The starting design is a 91-residue minibinder modelled against a bacterial aspartate kinase. All the structures and binding outcomes here come from computation, not measurement.

Target sequence: MTDPQKIETGGLIYKGHISMVGLIGIPTQPGIGGRYFSHLAEADIHVELIVNLFDGDKYDHILVCVDRDNFDATLEITQKIHEMVGSQSIIHDRNVALVCISSLDFEESQVIAGHMFKTLGDNDINILGISSSVSSVTCMIEDKDLDKALFELRQAFIL

Starting binder: QEPKFNFAKFFKEMSEEEQKLFAKFMNIAPFAFFPGNKILIGFPSEELAEEFRKFIKKLAKDKKEKVRNNAKYLLKLLKEGKLIIASKKKQ

Structure prediction before any mutation:
Amino acid sequence: MTDPQKIETGGLIYKGHISMVGLIGIPTQPGIGGRYFSHLAEADIHVELIVNLFDGDKYDHILVCVDRDNFDATLEITQKIHEMVGSQSIIHDRNVALVCISSLDFEESQVIAGHMFKTLGDNDINILGISSSVSSVTCMIEDKDLDKALFELRQAFIL
Amino acid sequence: QEPKFNFAKFFKEMSEEEQKLFAKFMNIAPFAFFPGNKILIGFPSEELAEEFRKFIKKLAKDKKEKVRNNAKYLLKLLKEGKLIIASKKKQ
């Protein structure tokens, strides 16, 4: 029997054993993002997630998620770009995971987001980042919380 | 290493109406929370970013003490440059 509190979805996708590196306060200039990603590609670093944020007229922010085995190499490249372009700072978290729930239609994603936040919060799992689309909601969490998050999310959603 | 802001607990403490509005903002804004130093929230427009700032200011005057304290802490981080509410640039 489906619990009336459960929300129908298109499924759950997840990835553990990843790291996050962010380059913050990048001066807006043509080609800086492309240069950063070209350096990562030259080092054969696969990027699992890219978040690119525009901050007014003068700054951008870039966050990438990579396999943890590539954390040190990614951080080194990020430090090189940071010094080269004069960005404001670097942020990182070595031990994260991604959990993503797909929506069945375009209006469901905000309902899914709220239910994900509540489910994770009720189970003492902090949310380190959120990325949503019309078709999915992705939460970044600590890697150590991944198994617990998967168990609780599978209970809270129709997957 | 600085304590992480617990966004999930903050959300849990909000009223149902506040939760719906907060989830709506978070569904619009691609962003990440970064423990220790910075929280980054990106909105597709400055109008939405300003609406979110107003929402946090309203939560800082909420009836419930735990909601007020968390919202006031976010406003403190904003003043210190540790919370960045970013928006798309427009010409």
């Amino acid at each position: 029997m489906t619990d009336p509190q459960k929300i129908e979805t298109g499924g759950l996708i997840y990835k553990g054993h990843i790291s996050m590196v962010g380059l913050i306060g990048i001066p807006t200039q043509p080609g800086i993002g492309g240069r950063y990603f070209s350096h990562l590609a030259e080092a054969d670093i696969h990027v699992e997630l890219i978040v690119n944020l525009f901050d007014g007229d003068k700054y951008d922010h870039i966050l990438v998620c990579v396999d943890r085995d590539n954390f040190d190499a990614t951080l080194e490249i990020t430090q090189k770009i940071h010094e080269m372009v004069g960005s404001q700072s670097i942020i990182h978290d070595r031990n994260v995971a991604l959990v993503c729930i797909s929506s069945l239609d375009f209006e469901e994603s905000q309902v899914i987001a709220g239910h994900m936040f509540k489910t994770l919060g009720d189970n003492d799992i902090n949310i380190l980042g959120i990325s949503s689309s019309v078709s999915s909601v992705t939460c970044m969490i600590e890697d150590k919380d991944l198994d617990k998050a998967l168990f609780e999310l599978r209970q809270a959603f129709i997957l | 290493q600085e304590p992480k802001f617990n966004f999930a607990k903050f959300f849990k403490e909000m009223s149902e109406e506040e939760q719906k509005l907060f989830a709506k903002f978070m569904n619009i804004a691609p962003f990440a929370f970064f423990p220790g130093n910075k929280i980054l929230i990106g909105f597709p427009s400055e109008e939405l970013a300003e609406e979110f700032r107003k929402f946090i200011k309203k939560l800082a005057k909420d009836k419930k003490e735990k909601v007020r304290n968390n919202a006031k802490y976010l406003l403190k981080l904003l003043k210190e440059g540790k919370l960045i509410i970013a928006s798309k640039k427009k010409q």

The binder's first strand pairs with the target's backbone at Leu128 and Ile130, and its third with Phe54 and Gly56. Its two helices lie against target helix residues from Ser109 to Asp122. Each mutant is compared with the reference, the best design so far, and swaps always name binder residues.

## Mutant 1

How does p.Lys24Arg/p.Ile84Phe/p.Ser87Ile affect this binder compared with the reference?

Result: It probably underperforms. Arg24 still meets target Gln110, and Phe84 reaches target Ile24 and His61, which isoleucine only grazed. Ile87 keeps the backbone bond to target Phe54 but loses the one to Gly56. Weaker strand pairing may be the cost, though no swap is isolated.

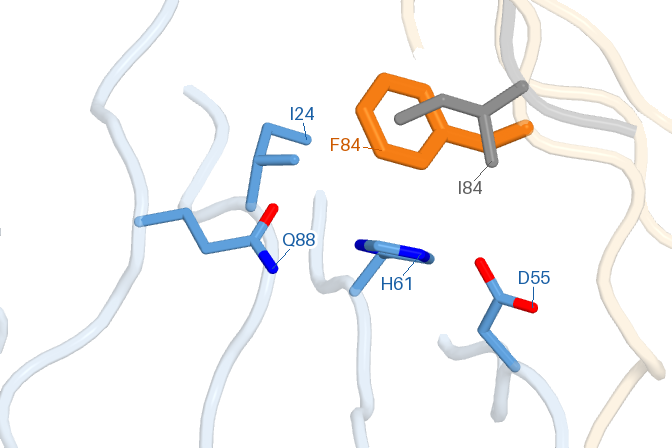
The p.Ile84Phe swap near Ile24, Asp55 and His61, with the old side chain gray, the new one orange and target residues blue. Only one of the repeated predictions is pictured each time, with dashes for its possible hydrogen bonds; the discussion ignores those that don't recur across predictions.

## Mutant 2

Should p.Lys12Arg/p.Ile84Val/p.Lys90His be considered a downgrade?

Result: No, it is predicted to be a lateral move. In the first helix, Arg12 trades lysine's salt bridge with target Asp122 for one with Asp124 and hydrogen-bonds to the Gly121 backbone, plausibly an even exchange. Positions 84 and 90 have little contact to lose. The starting design remains the reference.

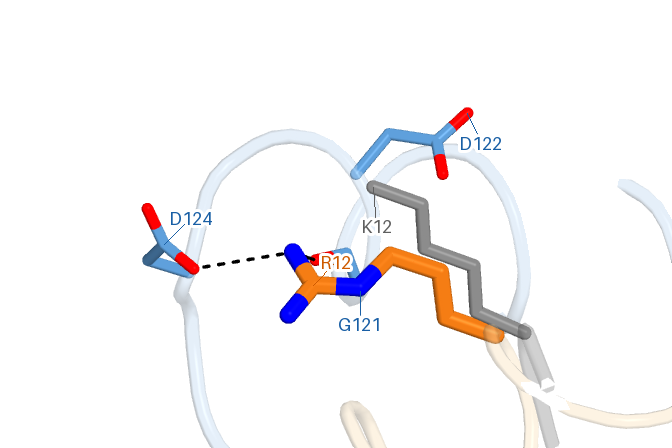
The p.Lys12Arg swap beside target Gly121, Asp122 and Asp124.

## Mutant 3

Would p.Phe11Asp/p.Phe33Glu bind the target less well?

Result: Yes, far less well, by prediction. In the reference, Phe11 rests against target Gly114, Phe117 and Lys118, and Phe33 against Leu128. The mutant cannot be placed on the target reliably, so its contacts are unknown. Burying carboxylates on largely nonpolar surfaces is a likely problem.

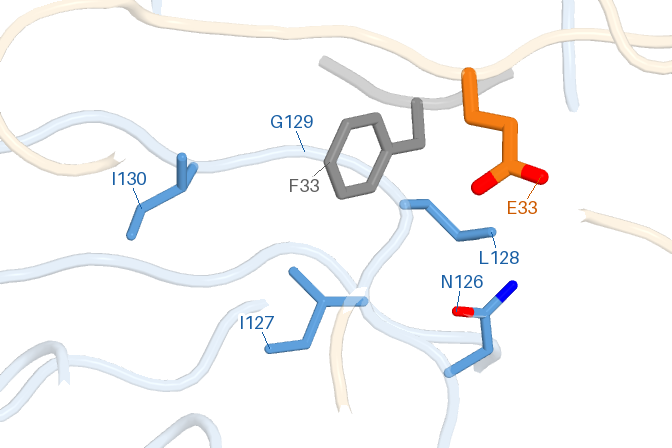
The p.Phe33Glu swap with target residues Asn126 to Ile130.

## Mutant 4

After p.Phe33Leu/p.Pro35His/p.Lys88Leu, does the binder attach better?

Result: Yes, it is expected to attach better. Leu33 leaves target Leu128 for the hydrophobic Leu63 and Ile91, previously touched by binder Phe34, which suggests that the first strand slips by one residue. His35 reaches target Met20 and bonds to the His92 backbone, whereas proline hardly made contact. Leu88 meets target Leu53 instead of Phe54.

Binder Ala23 and Phe31 also gain contacts, while the Lys12 salt bridge disappears. Better nonpolar packing may explain the gain, and all three swaps enter the reference.

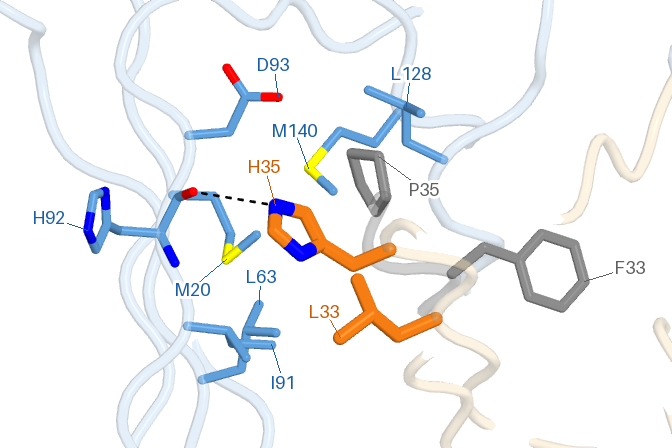
The p.Phe33Leu/p.Pro35His swaps among target Met20, Leu63, Ile91, His92 and Leu128.

## Mutant 5

How does p.Gln1Glu/p.Asn27Thr compare with the reference?

Result: It probably outperforms it. In the second helix, Thr27 gives up asparagine's hydrogen bond to target Ser109 but stays against Ser109 and Gln110 and adds Phe106 and Ser132. Binder Ile28 also reaches Phe106. Threonine's compact, partly nonpolar shape seems to suit this mixed surface. Residue 1 makes no lasting contact, so Thr27 is the likelier contributor, although untested alone. Both swaps carry forward.

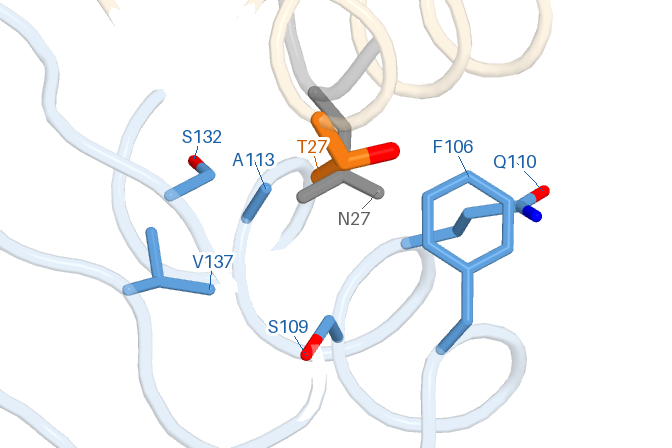
The p.Asn27Thr swap near target Phe106, Ser109, Gln110 and Ser132.

## Mutant 6

Is p.Asn6Ser/p.Thr27His/p.Gln91Tyr a step down?

Result: Yes, a predicted downgrade. Ser6 hydrogen-bonds to target Asn126, and Tyr91 finds target Asn52. However, His27 lacks threonine's contact with Ser132, and binder Ile28 leaves Phe106. The larger ring may keep the helix from settling closely.

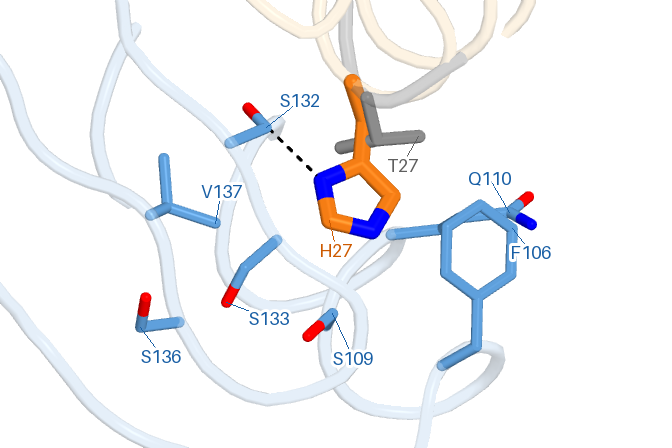
The p.Thr27His swap near target Phe106, Ser109, Gln110 and Ser132.

## Mutant 7

Would p.Phe5Gly/p.Gly42Met weaken binding?

Result: Yes, the predicted loss is large. Gly5 drops only a faint contact with target Asn126, while Met42, in the second strand, gains Leu53 and Phe54. These contacts do not explain the outcome. Methionine may crowd a tight space, or removing phenylalanine may loosen the binder's own fold.

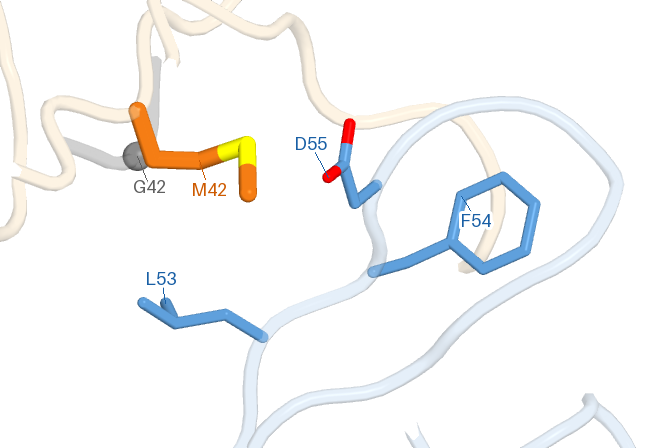
The p.Gly42Met swap beside target Leu53, Phe54 and Asp55.

## Mutant 8

Does p.Met26Phe/p.Thr27Gly make the binder attach better?

Result: No, it is predicted to attach less well. Phe26 preserves methionine's contacts with target Phe117, Ile130 and Ser132. Gly27 only skims the surface that threonine covered, and binder Ile28 and His35 lose target Phe106 and Met20, respectively. Glycine, which leaves a gap and favors helices poorly, is the likelier cause.

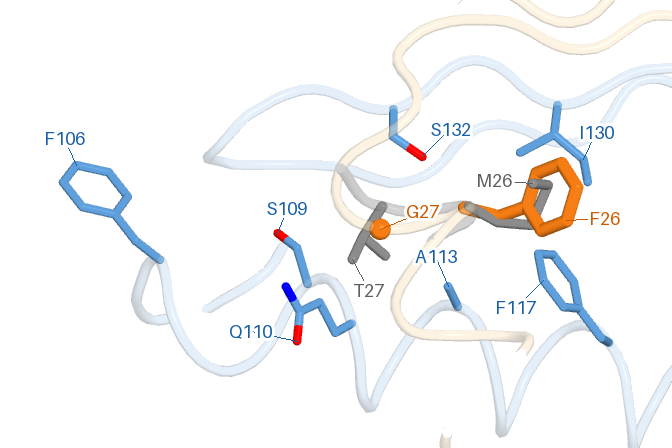
The p.Met26Phe/p.Thr27Gly swaps near target Gln110, Phe117, Ile130 and Ser132.

## Mutant 9

What does p.Ala86Ile do to this binder?

Result: It probably outperforms the reference. Alanine in the third strand touches only target Asp55, whereas isoleucine also reaches Leu53. Binder Phe31 gains Leu53 and Ile130, and Lys89 pairs with the Phe54 backbone, although Thr27 loses Phe106. A branched, strand-favoring hydrophobic residue appears to fill spare room beside Leu53. This swap acts alone, so it earns the credit and joins the reference.

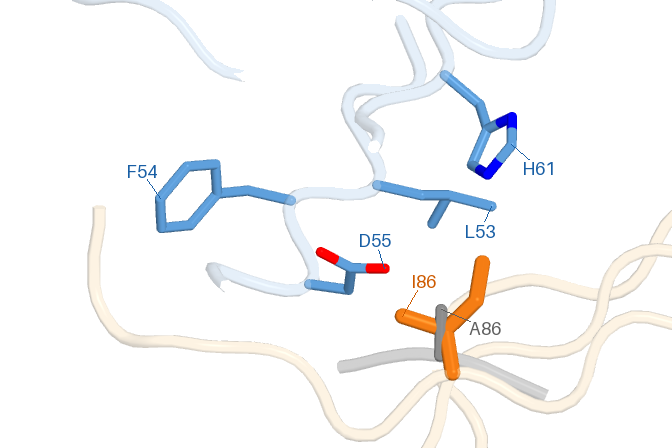
The p.Ala86Ile swap beside target Leu53, Asp55 and His61.

## Mutant 10

Should we count p.Asn6Leu/p.Ile28Val/p.Leu33Trp as a downgrade?

Result: Yes, the prediction is a downgrade. Leu6 and Val28 keep their target partners, Asn126 and Phe106. Trp33 exchanges Leu63 for Met20 and Ile91, while binder His35 loses Met20 and Phe31 loses Ile130. The bulky indole may displace its neighbors.

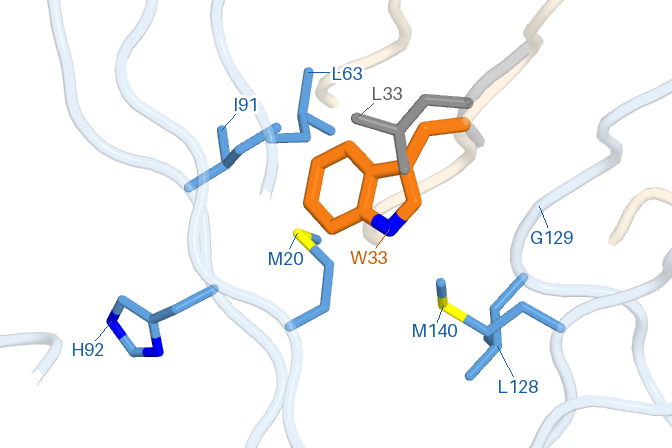
The p.Leu33Trp swap among target Met20, Leu63 and Ile91.

## Mutant 11

Would p.Phe34Val bind less well than the reference?

Result: Yes, it is expected to bind less well. Position 34 by now pairs with the backbone of target Leu128, and its ring covers both Leu128 and Ile130. Valine keeps the pairing and the Leu128 contact but misses Ile130, and binder Ala23 loses target Phe117. Valine seems too short for this hydrophobic patch.

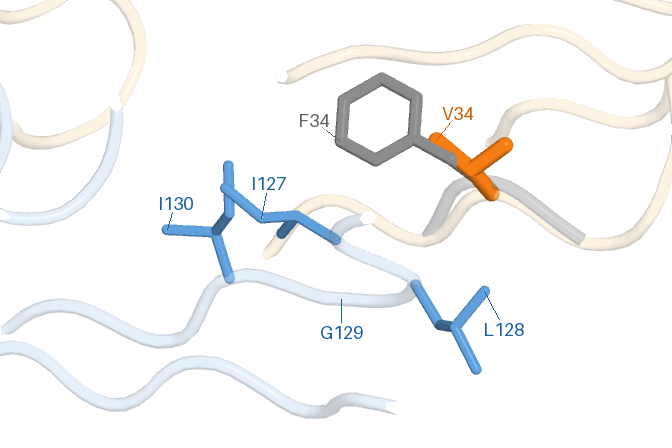
The p.Phe34Val swap beside target Leu128 and Ile130.

## Mutant 12

With p.Asn6Thr/p.Gln19Tyr/p.Lys89Tyr, does the binder attach better?

Result: No, its predicted attachment is far weaker. Thr6 stays against target Asn126, and Tyr19 adds a hydrogen bond to the Lys118 backbone. But Tyr89 loses lysine's backbone pairing with Phe54 and its contacts from Phe54 to Gly56. Binder Gln91 also leaves Phe54, and Met26 and Thr27 leave Ser132. Release of the binder's tail may be a major cost.

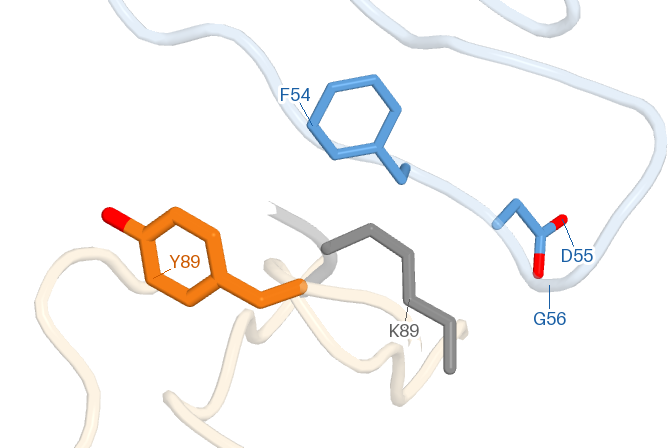
The p.Lys89Tyr swap near target Phe54, Asp55 and Gly56.

## Mutant 13

How does p.Asn6Ser measure up?

Result: It probably matches the reference, which stays unchanged. In this loop, serine hydrogen-bonds to target Asn126, while binder Phe7 loses its backbone bond to the same residue. The two changes plausibly cancel. This also suggests that Ser6 is not the trouble in mutant 6.

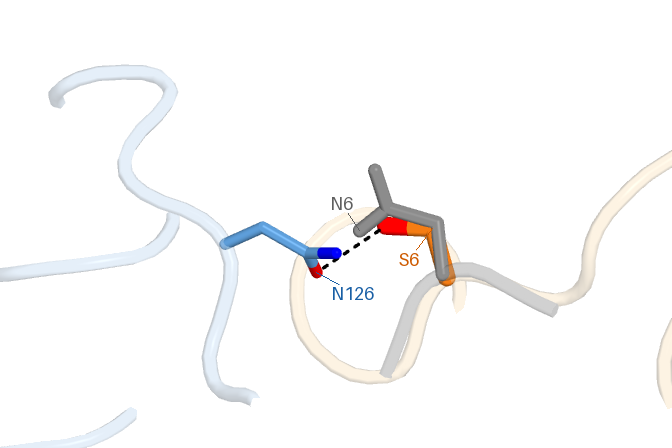
The p.Asn6Ser swap beside target Asn126.

## Mutant 14

Is p.Thr27Asn/p.Ala32Trp/p.Phe34Leu a downgrade?

Result: Yes, a large one in the prediction. Asn27 regains its hydrogen bond to target Ser109 but loses Ser132. Trp32 keeps its backbone pairing with Ile130 and leans against that residue, while Leu34 and Met26 both lose it, and Met26 loses its Ser132 bond too. Tryptophan may crowd the site, but the other swaps echo less favored choices at 27 and 34, so the cause is unresolved.

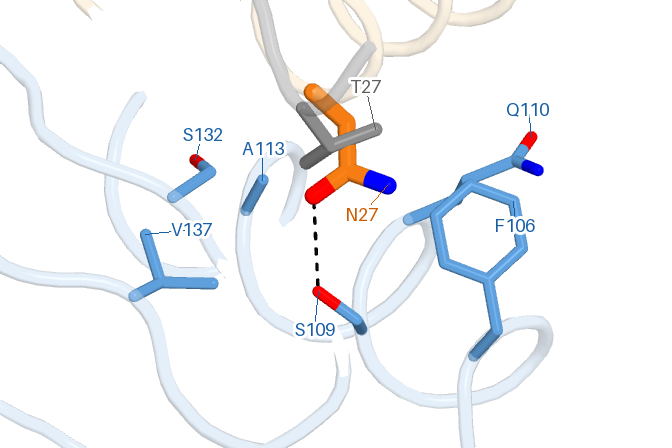
The p.Thr27Asn swap near target Ser109, Gln110 and Ser132.

## Mutant 15

Would p.Phe34Tyr bind less well?

Result: No, predicted binding is about the same. Tyrosine keeps the backbone pairing with target Leu128 and the contact with Ile130, though it no longer rests against Leu128. Binder His35 adds a hydrogen bond to target Asp93. Alongside valine and leucine, this suggests that reaching Ile130 is what matters. Phe34 stays.

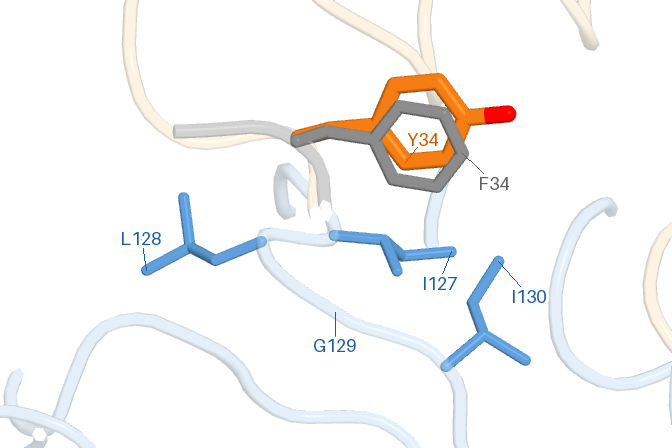
The p.Phe34Tyr swap beside target Leu128 and Ile130.

## Mutant 16

After p.Pro30Lys, does the binder attach better than before?

Result: No, it is expected to attach about as before. Lys30 replaces proline's backbone bond to target Ser132 with a hydrogen bond to the Asn52 backbone. Binder Met26 loses its Ser132 bond and Phe31 loses Leu53 and Leu63, while Thr27 regains Phe106. The contacts do not make clear why these losses cost so little.

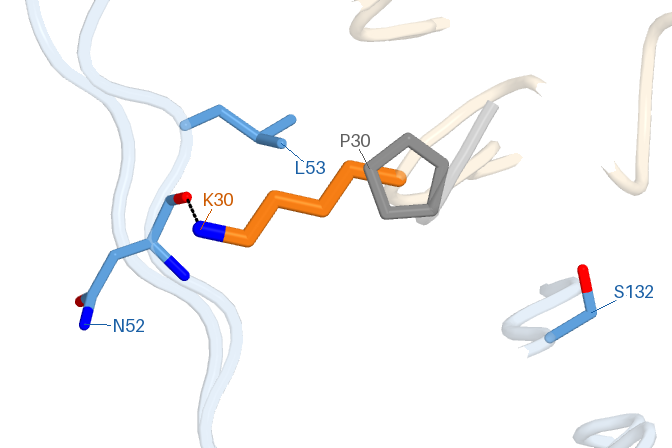
The p.Pro30Lys swap near target Asn52, Leu53 and Ser132.

## What the target wants

The best design is mutant 9, carrying p.Gln1Glu/p.Asn27Thr/p.Phe33Leu/p.Pro35His/p.Ala86Ile/p.Lys88Leu. It is predicted to bind far better than the start, with a confidently modelled interface.

Final binder: EEPKFNFAKFFKEMSEEEQKLFAKFMTIAPFALFHGNKILIGFPSEELAEEFRKFIKKLAKDKKEKVRNNAKYLLKLLKEGKLIIISLKKQ

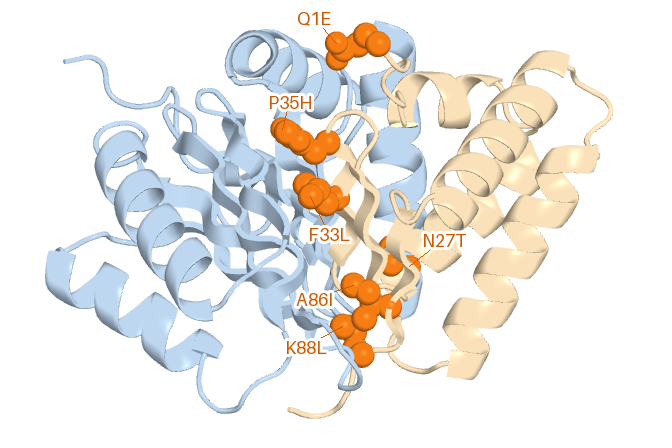
The final complex, with the target pale blue, the binder pale orange and side chains that differ from the start as orange spheres.

The predictions favor backbone pairing surrounded by well-fitted hydrophobic side chains. Binder Ala32 and Phe34 pair with target Ile130 and Leu128, and Lys89 pairs with Phe54. Position 34 wants an aromatic ring that reaches Ile130, and position 86 does better with isoleucine than alanine beside Leu53.

Leu33 against target Leu63, His35 against Met20 and Leu88 against Leu53 are favored as a group. Binder Phe31 spans the target's strands, while Phe7, Phe11, Ala23 and Met26 cover target Phe117. Compact threonine appears best of the residues tried at 27. Serine at 6, lysine at 30 and tyrosine at 34 are tolerated without predicted gain.

The predictions disfavor valine at 34. With less certainty, because the swaps come in groups, they also disfavor acids at 11 and 33, tryptophan at 32 or 33, glycine at 5, methionine at 42 and tyrosine at 89. Extra contacts alone are no guide, and seem to help most when the new side chain fits without disturbing the strand pairing.